Student: The target is an Arf-GAP domain-containing protein from rosids: MNEKASVTKELNARHRKIIEGLLKLPENRECADCKAKGPRWASVNLGIFICMQCSGIHRSLGVHISKVRSATLDTWLPEQVAFIQCKLFVRS

The starting antibody Fv, numbered sequentially along each chain, is: VH: QVELVQSGAEVKKPGESLKISCKGSGYTSTGSIFGWVRQAPGKGLEWMGIILPRYGIIRYSPSFQGQVTISADKSISTAYLQWSSLKASDTAMYYCARIGFSPSEGMKVYWGQGTLVTVSS VL: DIALTQPASVSGSPGQSITISCTGTSSDDVDFDLVSWYQQHPGKAPKLMIYEATKRPSGVSNRFSGSKSGNTASLTISGLQAEDEADYYCSSPDRSVDTHVFGGGTKLTVL

The predicted pose of the binder on its target:
Amino acid sequence: MNEKASVTKELNARHRKIIEGLLKLPENRECADCKAKGPRWASVNLGIFICMQCSGIHRSLGVHISKVRSATLDTWLPEQVAFIQCKLFVRS
Amino acid sequence: QVELVQSGAEVKKPGESLKISCKGSGYTSTGSIFGWVRQAPGKGLEWMGIILPRYGIIRYSPSFQGQVTISADKSISTAYLQWSSLKASDTAMYYCARIGFSPSEGMKVYWGQGTLVTVSS
Amino acid sequence: DIALTQPASVSGSPGQSITISCTGTSSDDVDFDLVSWYQQHPGKAPKLMIYEATKRPSGVSNRFSGSKSGNTASLTISGLQAEDEADYYCSSPDRSVDTHVFGGGTKLTVL
Repeated sequence: MNEKASVTKELNARHRKIIEGLLKLPENRECADCKAKGPRWASVNLGIFICMQCSGIHRSLGVHISKVRSATLDTWLPEQVAFIQCKLFVRS
Repeated sequence: QVELVQSGAEVKKPGESLKISCKGSGYTSTGSIFGWVRQAPGKGLEWMGIILPRYGIIRYSPSFQGQVTISADKSISTAYLQWSSLKASDTAMYYCARIGFSPSEGMKVYWGQGTLVTVSS
Repeated sequence: DIALTQPASVSGSPGQSITISCTGTSSDDVDFDLVSWYQQHPGKAPKLMIYEATKRPSGVSNRFSGSKSGNTASLTISGLQAEDEADYYCSSPDRSVDTHVFGGGTKLTVL
């Protein structure tokens, strides 16, 4: 997308550090859906971390319900990083 | 073992209200995803809508938007389907479905047994 | 109004392979990578047979396979058996509305 083209290597590196820090929080050590340990995927519009199997299920629901990104391999938009940080600040 | 148990069959008159339920059991997952499906007598399946209670998301098929209310109570793993004023055309079998997530088995869809709703004068 | 079109019925003999099609009428709004297939025996709840066009859930026989091409998804049942006689529905997310749709259903008769 055109928005991804505006993410520099330096910004992406900062985003990856932020996301790695979020993955270390106790509430994110398990998949939000199935409790599998060490989730490496996220629904960036739901603000959750999920395992690979659940990420496949989220993709099958369609992007209008859940937009899936890899927490380790994908480039996230700045607003997606900001959203998941804000959501974790507001406890559920 | 995962089970979905729906409330029992209903016989109603036009204009009456109704709330039917679908209770899940057999696991402690907080990330439940429930769907409601209608099947009129002799007809095919129709998605009515889905609810993701943990995430605050409810989505309705256009035909059912404003016609029914889908809701859930996370504390008892129960989803609901509700009418404020039933019509004869609401006569159908109603199924609930839950998408289960398992690291060892992948995606599973669990179905309730169905709730037959009959609306007649 | 998005429709998934299936043949009303198909038939086959035991041991044969049959294919059920699911074609979108507004193909730009249907994601055929996300098509699911459901089996429904009379009086029973549906059962998921295929998801994400080609994947089988655990417990589903490998006689069931899914494929897609263009705006058509297909369910193929090989080694047809009597218990395969049922109604079959495709389903997909519909990008033009905030929901999913079912196809009209196909009645499979095993002769």

Tutor: Every structure and binding effect discussed here is predicted, not measured.

Student: Does the H:G31L/H:R54Q/H:F101S design lose affinity for the target?

Tutor: No, predicted affinity is preserved, and the start remains the parent sequence. On the heavy chain, H:S101 keeps the phenylalanine's contact with target I57 but loses D33 and C54. H:L31 reaches target D33 and I57, where glycine made no steady contact, while H:Q54 stays peripheral. Gains may offset losses.

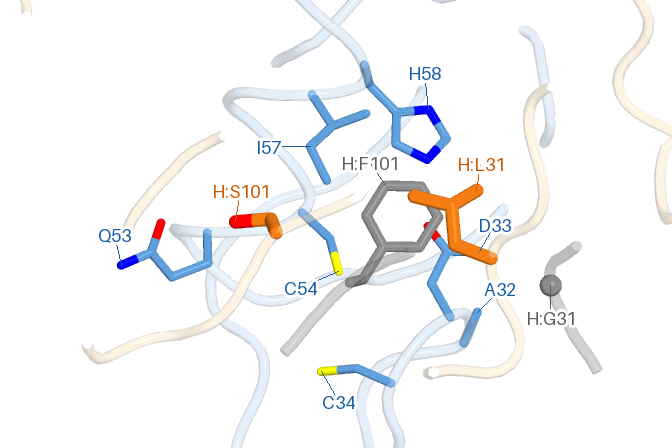
H:F101S and H:G31L near target D33, C54 and I57, with old side chains gray, new ones orange and target residues blue. Here and below, any dashes link polar atoms that lie close in one sampled model; only those that persist from model to model count as bonds in the text.

Student: H:I50L/L:P93R, changing both heavy and light chains: keep or toss, binding-wise?

Tutor: Toss; predicted binding worsens. H:I50 rests against target I65, and L:P93 skims the target around G62. Arginine may crowd that loop, but the variant cannot be placed reliably, and either mutation could be responsible.

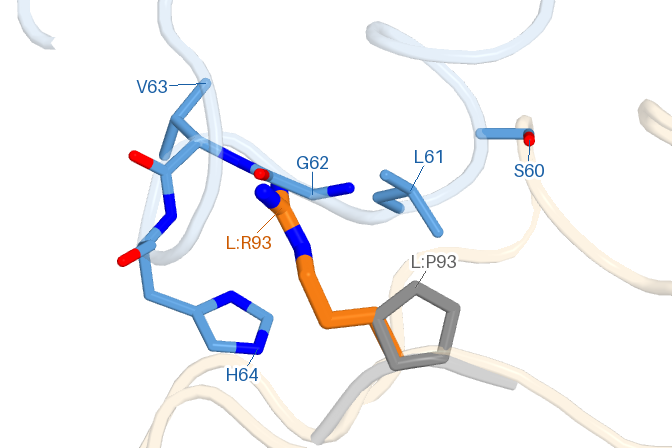
L:P93R overlaid on the parent pose, beside target S60 through H64.

Student: Rank H:P103G against the parent sequence: which binds more strongly?

Tutor: Neither; they are predicted to be equivalent. The proline contacts target C34 and A36, and its backbone hydrogen-bonds to Q53. Glycine only grazes C34 and Q53, so the contacts don't explain this tolerance. Proline stays.

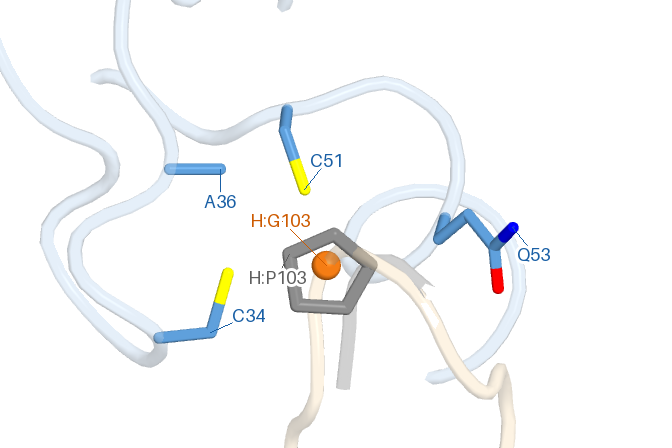
H:P103G near target C34, A36 and Q53.

Student: True or false: H:S102D/H:M107R strengthens binding.

Tutor: True, predicted binding improves greatly, and this becomes the parent sequence. In CDR-H3, H:R107 keeps methionine's contact with target I57 and adds a hydrogen bond to the G56 backbone. H:102 goes from marginal contact to nothing steady, while H:I33 now meets target L61. Arginine looks the likelier contributor, though this pair cannot establish that.

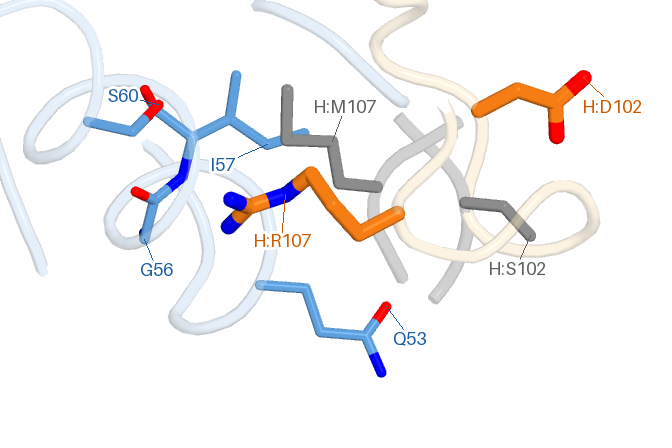
H:M107R and H:S102D near target Q53, G56 and I57.

Student: Does the H:G31S design lose affinity?

Tutor: No, it gains predicted affinity and is carried forward. Glycine only brushes target D33, whereas serine sits against it and forms a hydrogen bond. A small hydroxyl donor in CDR-H1 probably suits that carboxylate.

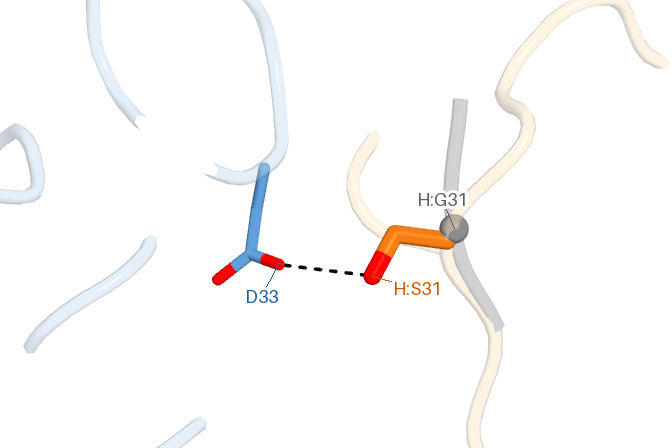
H:G31S beside target D33.

Student: H:S31D: keep or toss?

Tutor: Toss; modelled binding worsens sharply. Both the hydrogen bond and the packing with target D33 vanish, and H:Y55 and H:F101 also stop packing there. The two aspartates probably repel each other.

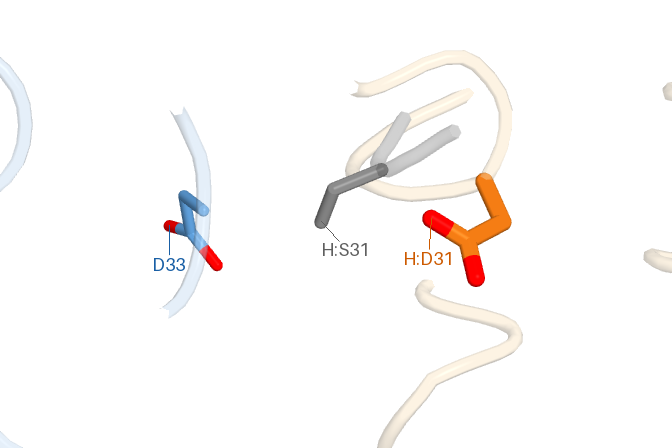
H:S31D beside target D33.

Student: Which binds more strongly, H:R54L/L:T99N or the parent sequence?

Tutor: The parent sequence, by a wide predicted margin. H:R54 hydrogen-bonds to the backbone of target A32, which leucine's side chain cannot do, while L:T99 hardly reaches target H64. Losing that bond may matter, but no dependable pose is available to check.

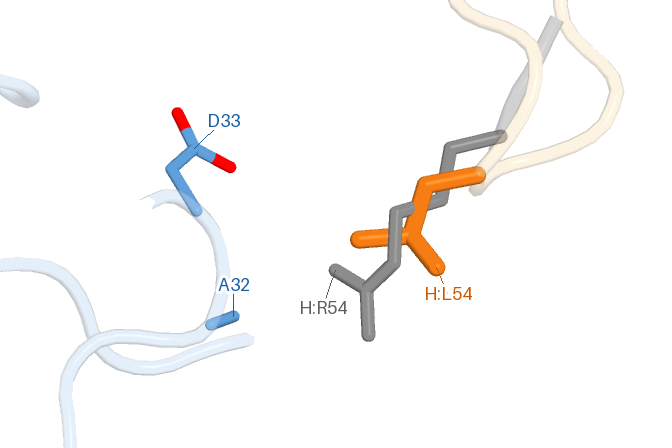
H:R54L near target A32 and D33.

Student: True or false: H:R54L/L:P93H/L:T99L strengthens binding.

Tutor: False; computed binding gets much weaker, and the placement is uncertain. The donor to target A32 is again removed, and a bulkier histidine replaces the proline lying against target G62. The shared H:R54L is suspect, but is not isolated.

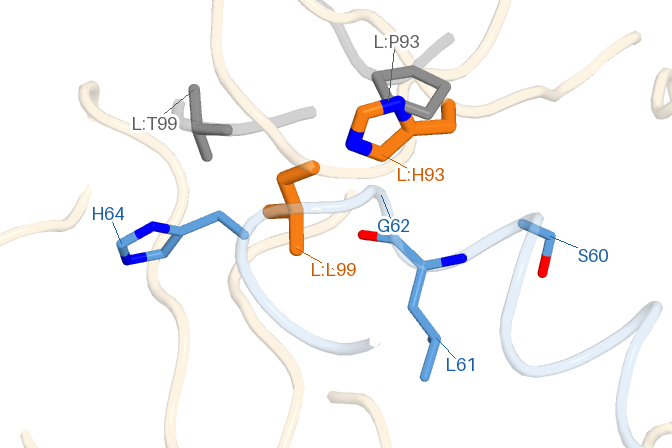
L:P93H and L:T99L near target L61, G62 and H64.

Student: Does H:R54V/L:L34E/L:H100S lose affinity?

Tutor: Yes, much of the predicted affinity is lost, with no trustworthy pose. Valine cannot replace arginine's bond to target A32. Meanwhile, L:L34 normally lies against target R59 and S60, and L:H100 both touches target L61 and hydrogen-bonds to its backbone. Disturbing any of these could be costly.

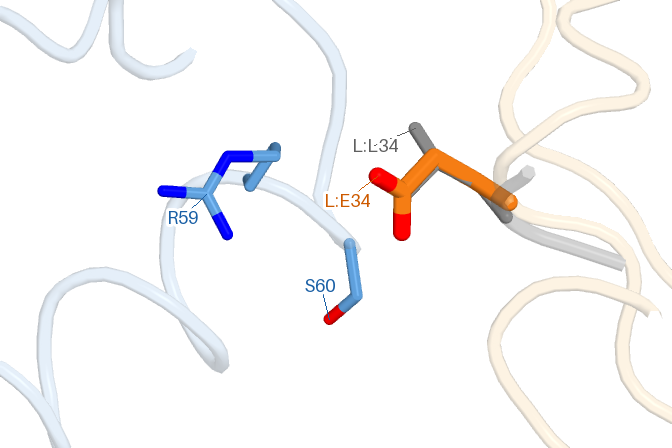
L:L34E beside target R59 and S60.

Student: H:R54K: keep or toss?

Tutor: Either. Predicted binding is essentially unaffected, so the parent sequence stays. Lysine preserves the hydrogen bond to the target A32 backbone, suggesting that either long, positive donor can serve here.

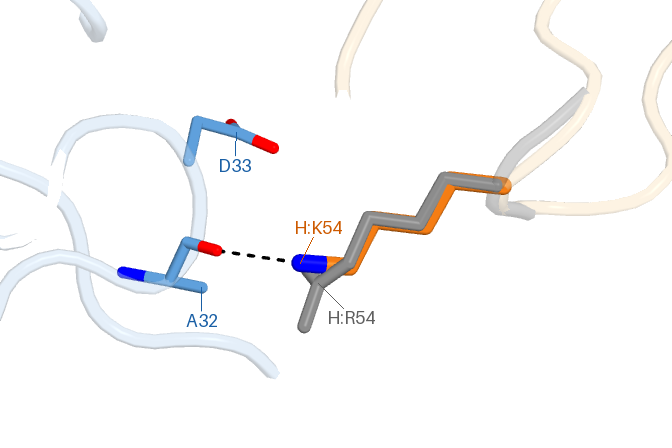
H:R54K near target A32 and D33.

Student: How does H:F101H rank against the parent sequence?

Tutor: The parent sequence is predicted to bind more strongly. Phenylalanine nestles among target D33, C54, I57 and H58; histidine keeps C54 but otherwise meets C34 and Q53. The smaller, more polar ring probably fills the site less well. Serine's earlier tolerance here comes alongside H:G31L, which may compensate.

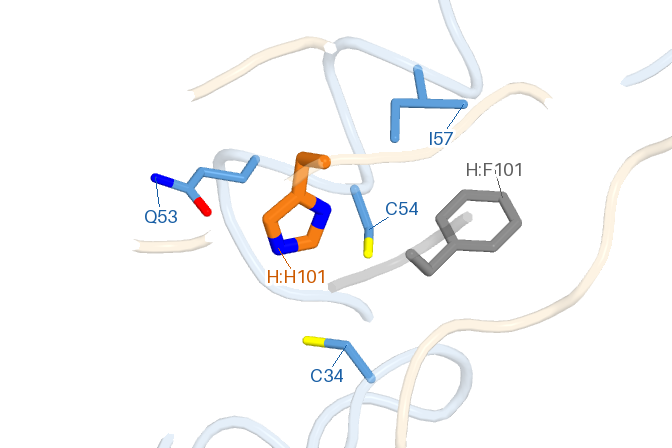
H:F101H near target C34, Q53, C54 and I57, with the parent overlaid on the variant's pose.

Student: True or false: H:L52N strengthens binding.

Tutor: False; predicted binding is far weaker. H:L52 in CDR-H2 lies against target L61 and I65. Asparagine's contacts are uncertain, but it is similar in size and polar, so this patch probably needs a hydrophobic partner.

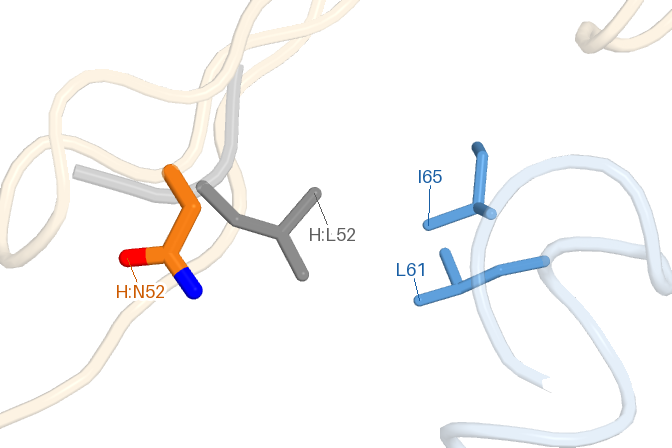
H:L52N overlaid on the parent pose, beside target L61 and I65.

Student: Does H:I50T/H:Y55T/L:P93R lose affinity?

Tutor: Yes, computed affinity falls steeply. H:I50 contacts target I65, L:P93 contacts G62, and H:Y55 covers L46 and I48 while hydrogen-bonding to D33. The threonines offer less hydrophobic surface and arginine adds bulk, but the effects cannot be separated and the pose is unresolved.

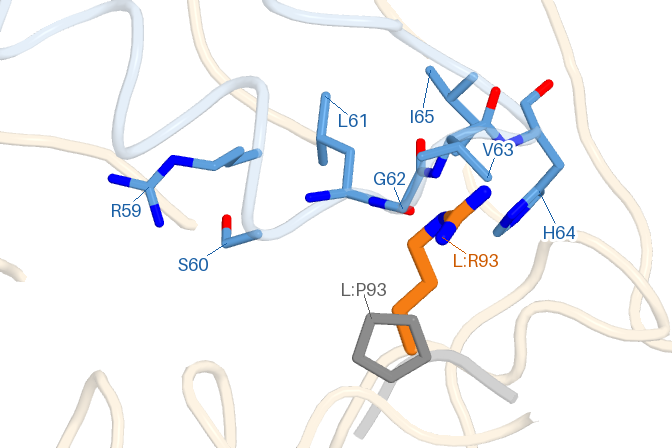
L:P93R overlaid on the parent pose, beside target R59 through I65.

Student: H:Y55P: keep or toss?

Tutor: Toss; expected binding is much worse. Proline retains target I48 but loses L46 and tyrosine's bond to D33. The antibody shifts, breaking the bond from H:S31 to target D33 and pulling H:I50 and H:L52 off target I65. Tyrosine's ring and hydroxyl seem to anchor the pose, though proline may also distort the loop.

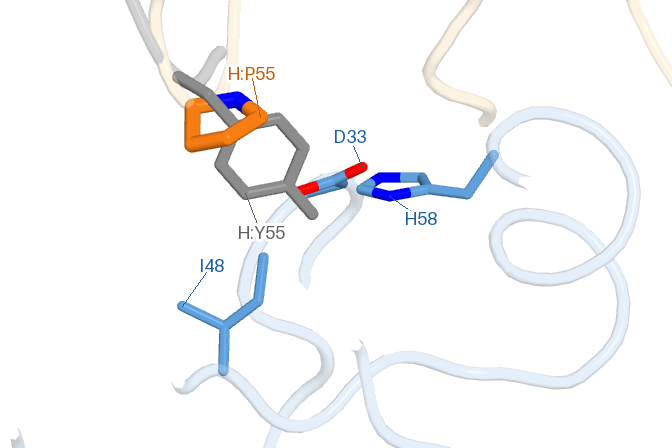
H:Y55P near target D33, I48 and H58, with the parent overlaid on the variant's pose.

Student: Rank H:R54K/H:D102S/L:T99S against the parent sequence.

Tutor: The variant is predicted to be stronger and becomes the parent sequence. H:K54 still bonds to target A32 and still sits near the like-charged K35. H:S102 loses a backbone bond to target Q53, and L:S99 grazes target H64 as threonine does. These contacts don't explain the gain, and H:R54K alone is neutral.

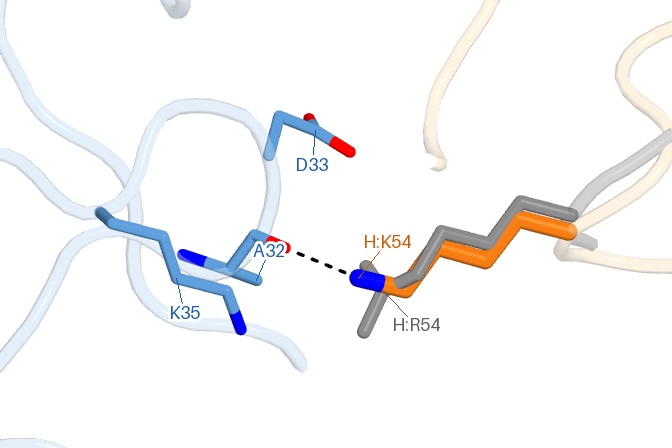
H:R54K near target A32, D33 and K35.

Student: True or false: H:Y55K/H:R107F/L:D98K strengthens binding.

Tutor: False; modelled binding weakens greatly, and the pose moves. H:K55 touches target A32 instead of D33, L46 and I48. H:F107 trades target I57 for S60, and L:K98 nearly loses aspartate's contact with target H64. No single mutation can take the blame.

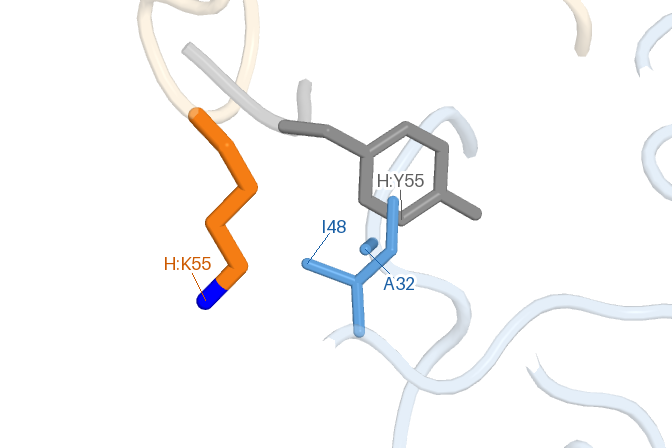
H:Y55K near target A32 and I48, with the parent overlaid on the variant's pose.

Student: Does H:R107L lose affinity?

Tutor: Yes, the predicted loss is large. Arginine lies against target I57, whereas leucine only skims I57 and S60, and L:R95 loses target V63. Methionine also reaches I57, so a long, unbranched side chain probably fits this helix better.

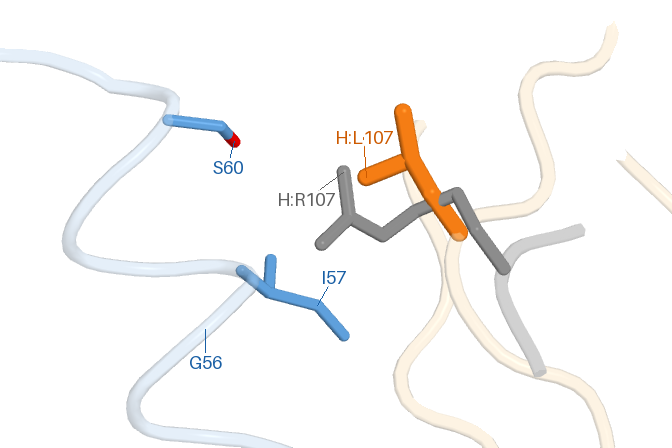
H:R107L near target G56, I57 and S60.

Student: Which design is best overall?

Tutor: The one carrying H:G31S/H:R54K/H:M107R/L:T99S, with H:102 back at serine. It is predicted to bind far better than the start, with a confidently modelled interface: VH: QVELVQSGAEVKKPGESLKISCKGSGYTSTSSIFGWVRQAPGKGLEWMGIILPKYGIIRYSPSFQGQVTISADKSISTAYLQWSSLKASDTAMYYCARIGFSPSEGRKVYWGQGTLVTVSS VL: DIALTQPASVSGSPGQSITISCTGTSSDDVDFDLVSWYQQHPGKAPKLMIYEATKRPSGVSNRFSGSKSGNTASLTISGLQAEDEADYYCSSPDRSVDSHVFGGGTKLTVL

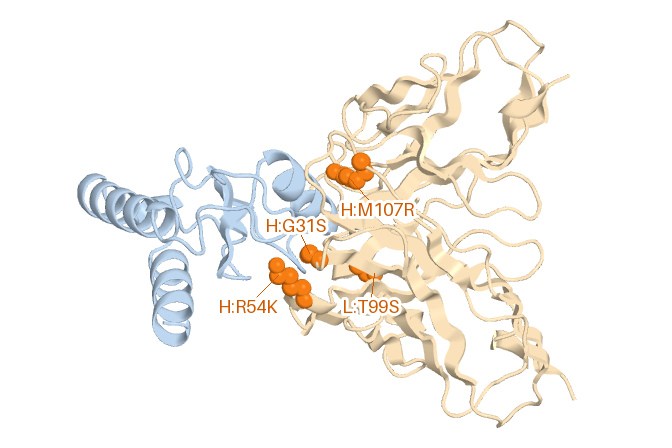
The whole final complex, with the target pale blue, the binder pale orange and side chains differing from the start as orange spheres.

Student: What does this target want from a binder?

Tutor: Around target D33, the predictions favor hydrogen-bond donors: a small serine at H:31, lysine or arginine at H:54 for the A32 backbone, and tyrosine at H:55, whose ring also covers L46 and I48. Target L61 and I65 suit aliphatic partners, especially H:L52, supported by H:I33 and H:I50. The helix around target I57 favors phenylalanine at H:101 and a long arginine at H:107. L:L34, L:P93, L:R95, L:D98 and L:H100 line target R59 through H64, although their individual importance is untested.

The predictions tolerate glycine at H:103. They argue against negative charge at H:31, a polar residue at H:52, proline at H:55, histidine at H:101 and leucine at H:107. Less certainly, because the evidence comes from combined mutations, they also disfavor aliphatic residues at H:54 and bulky ones at L:93.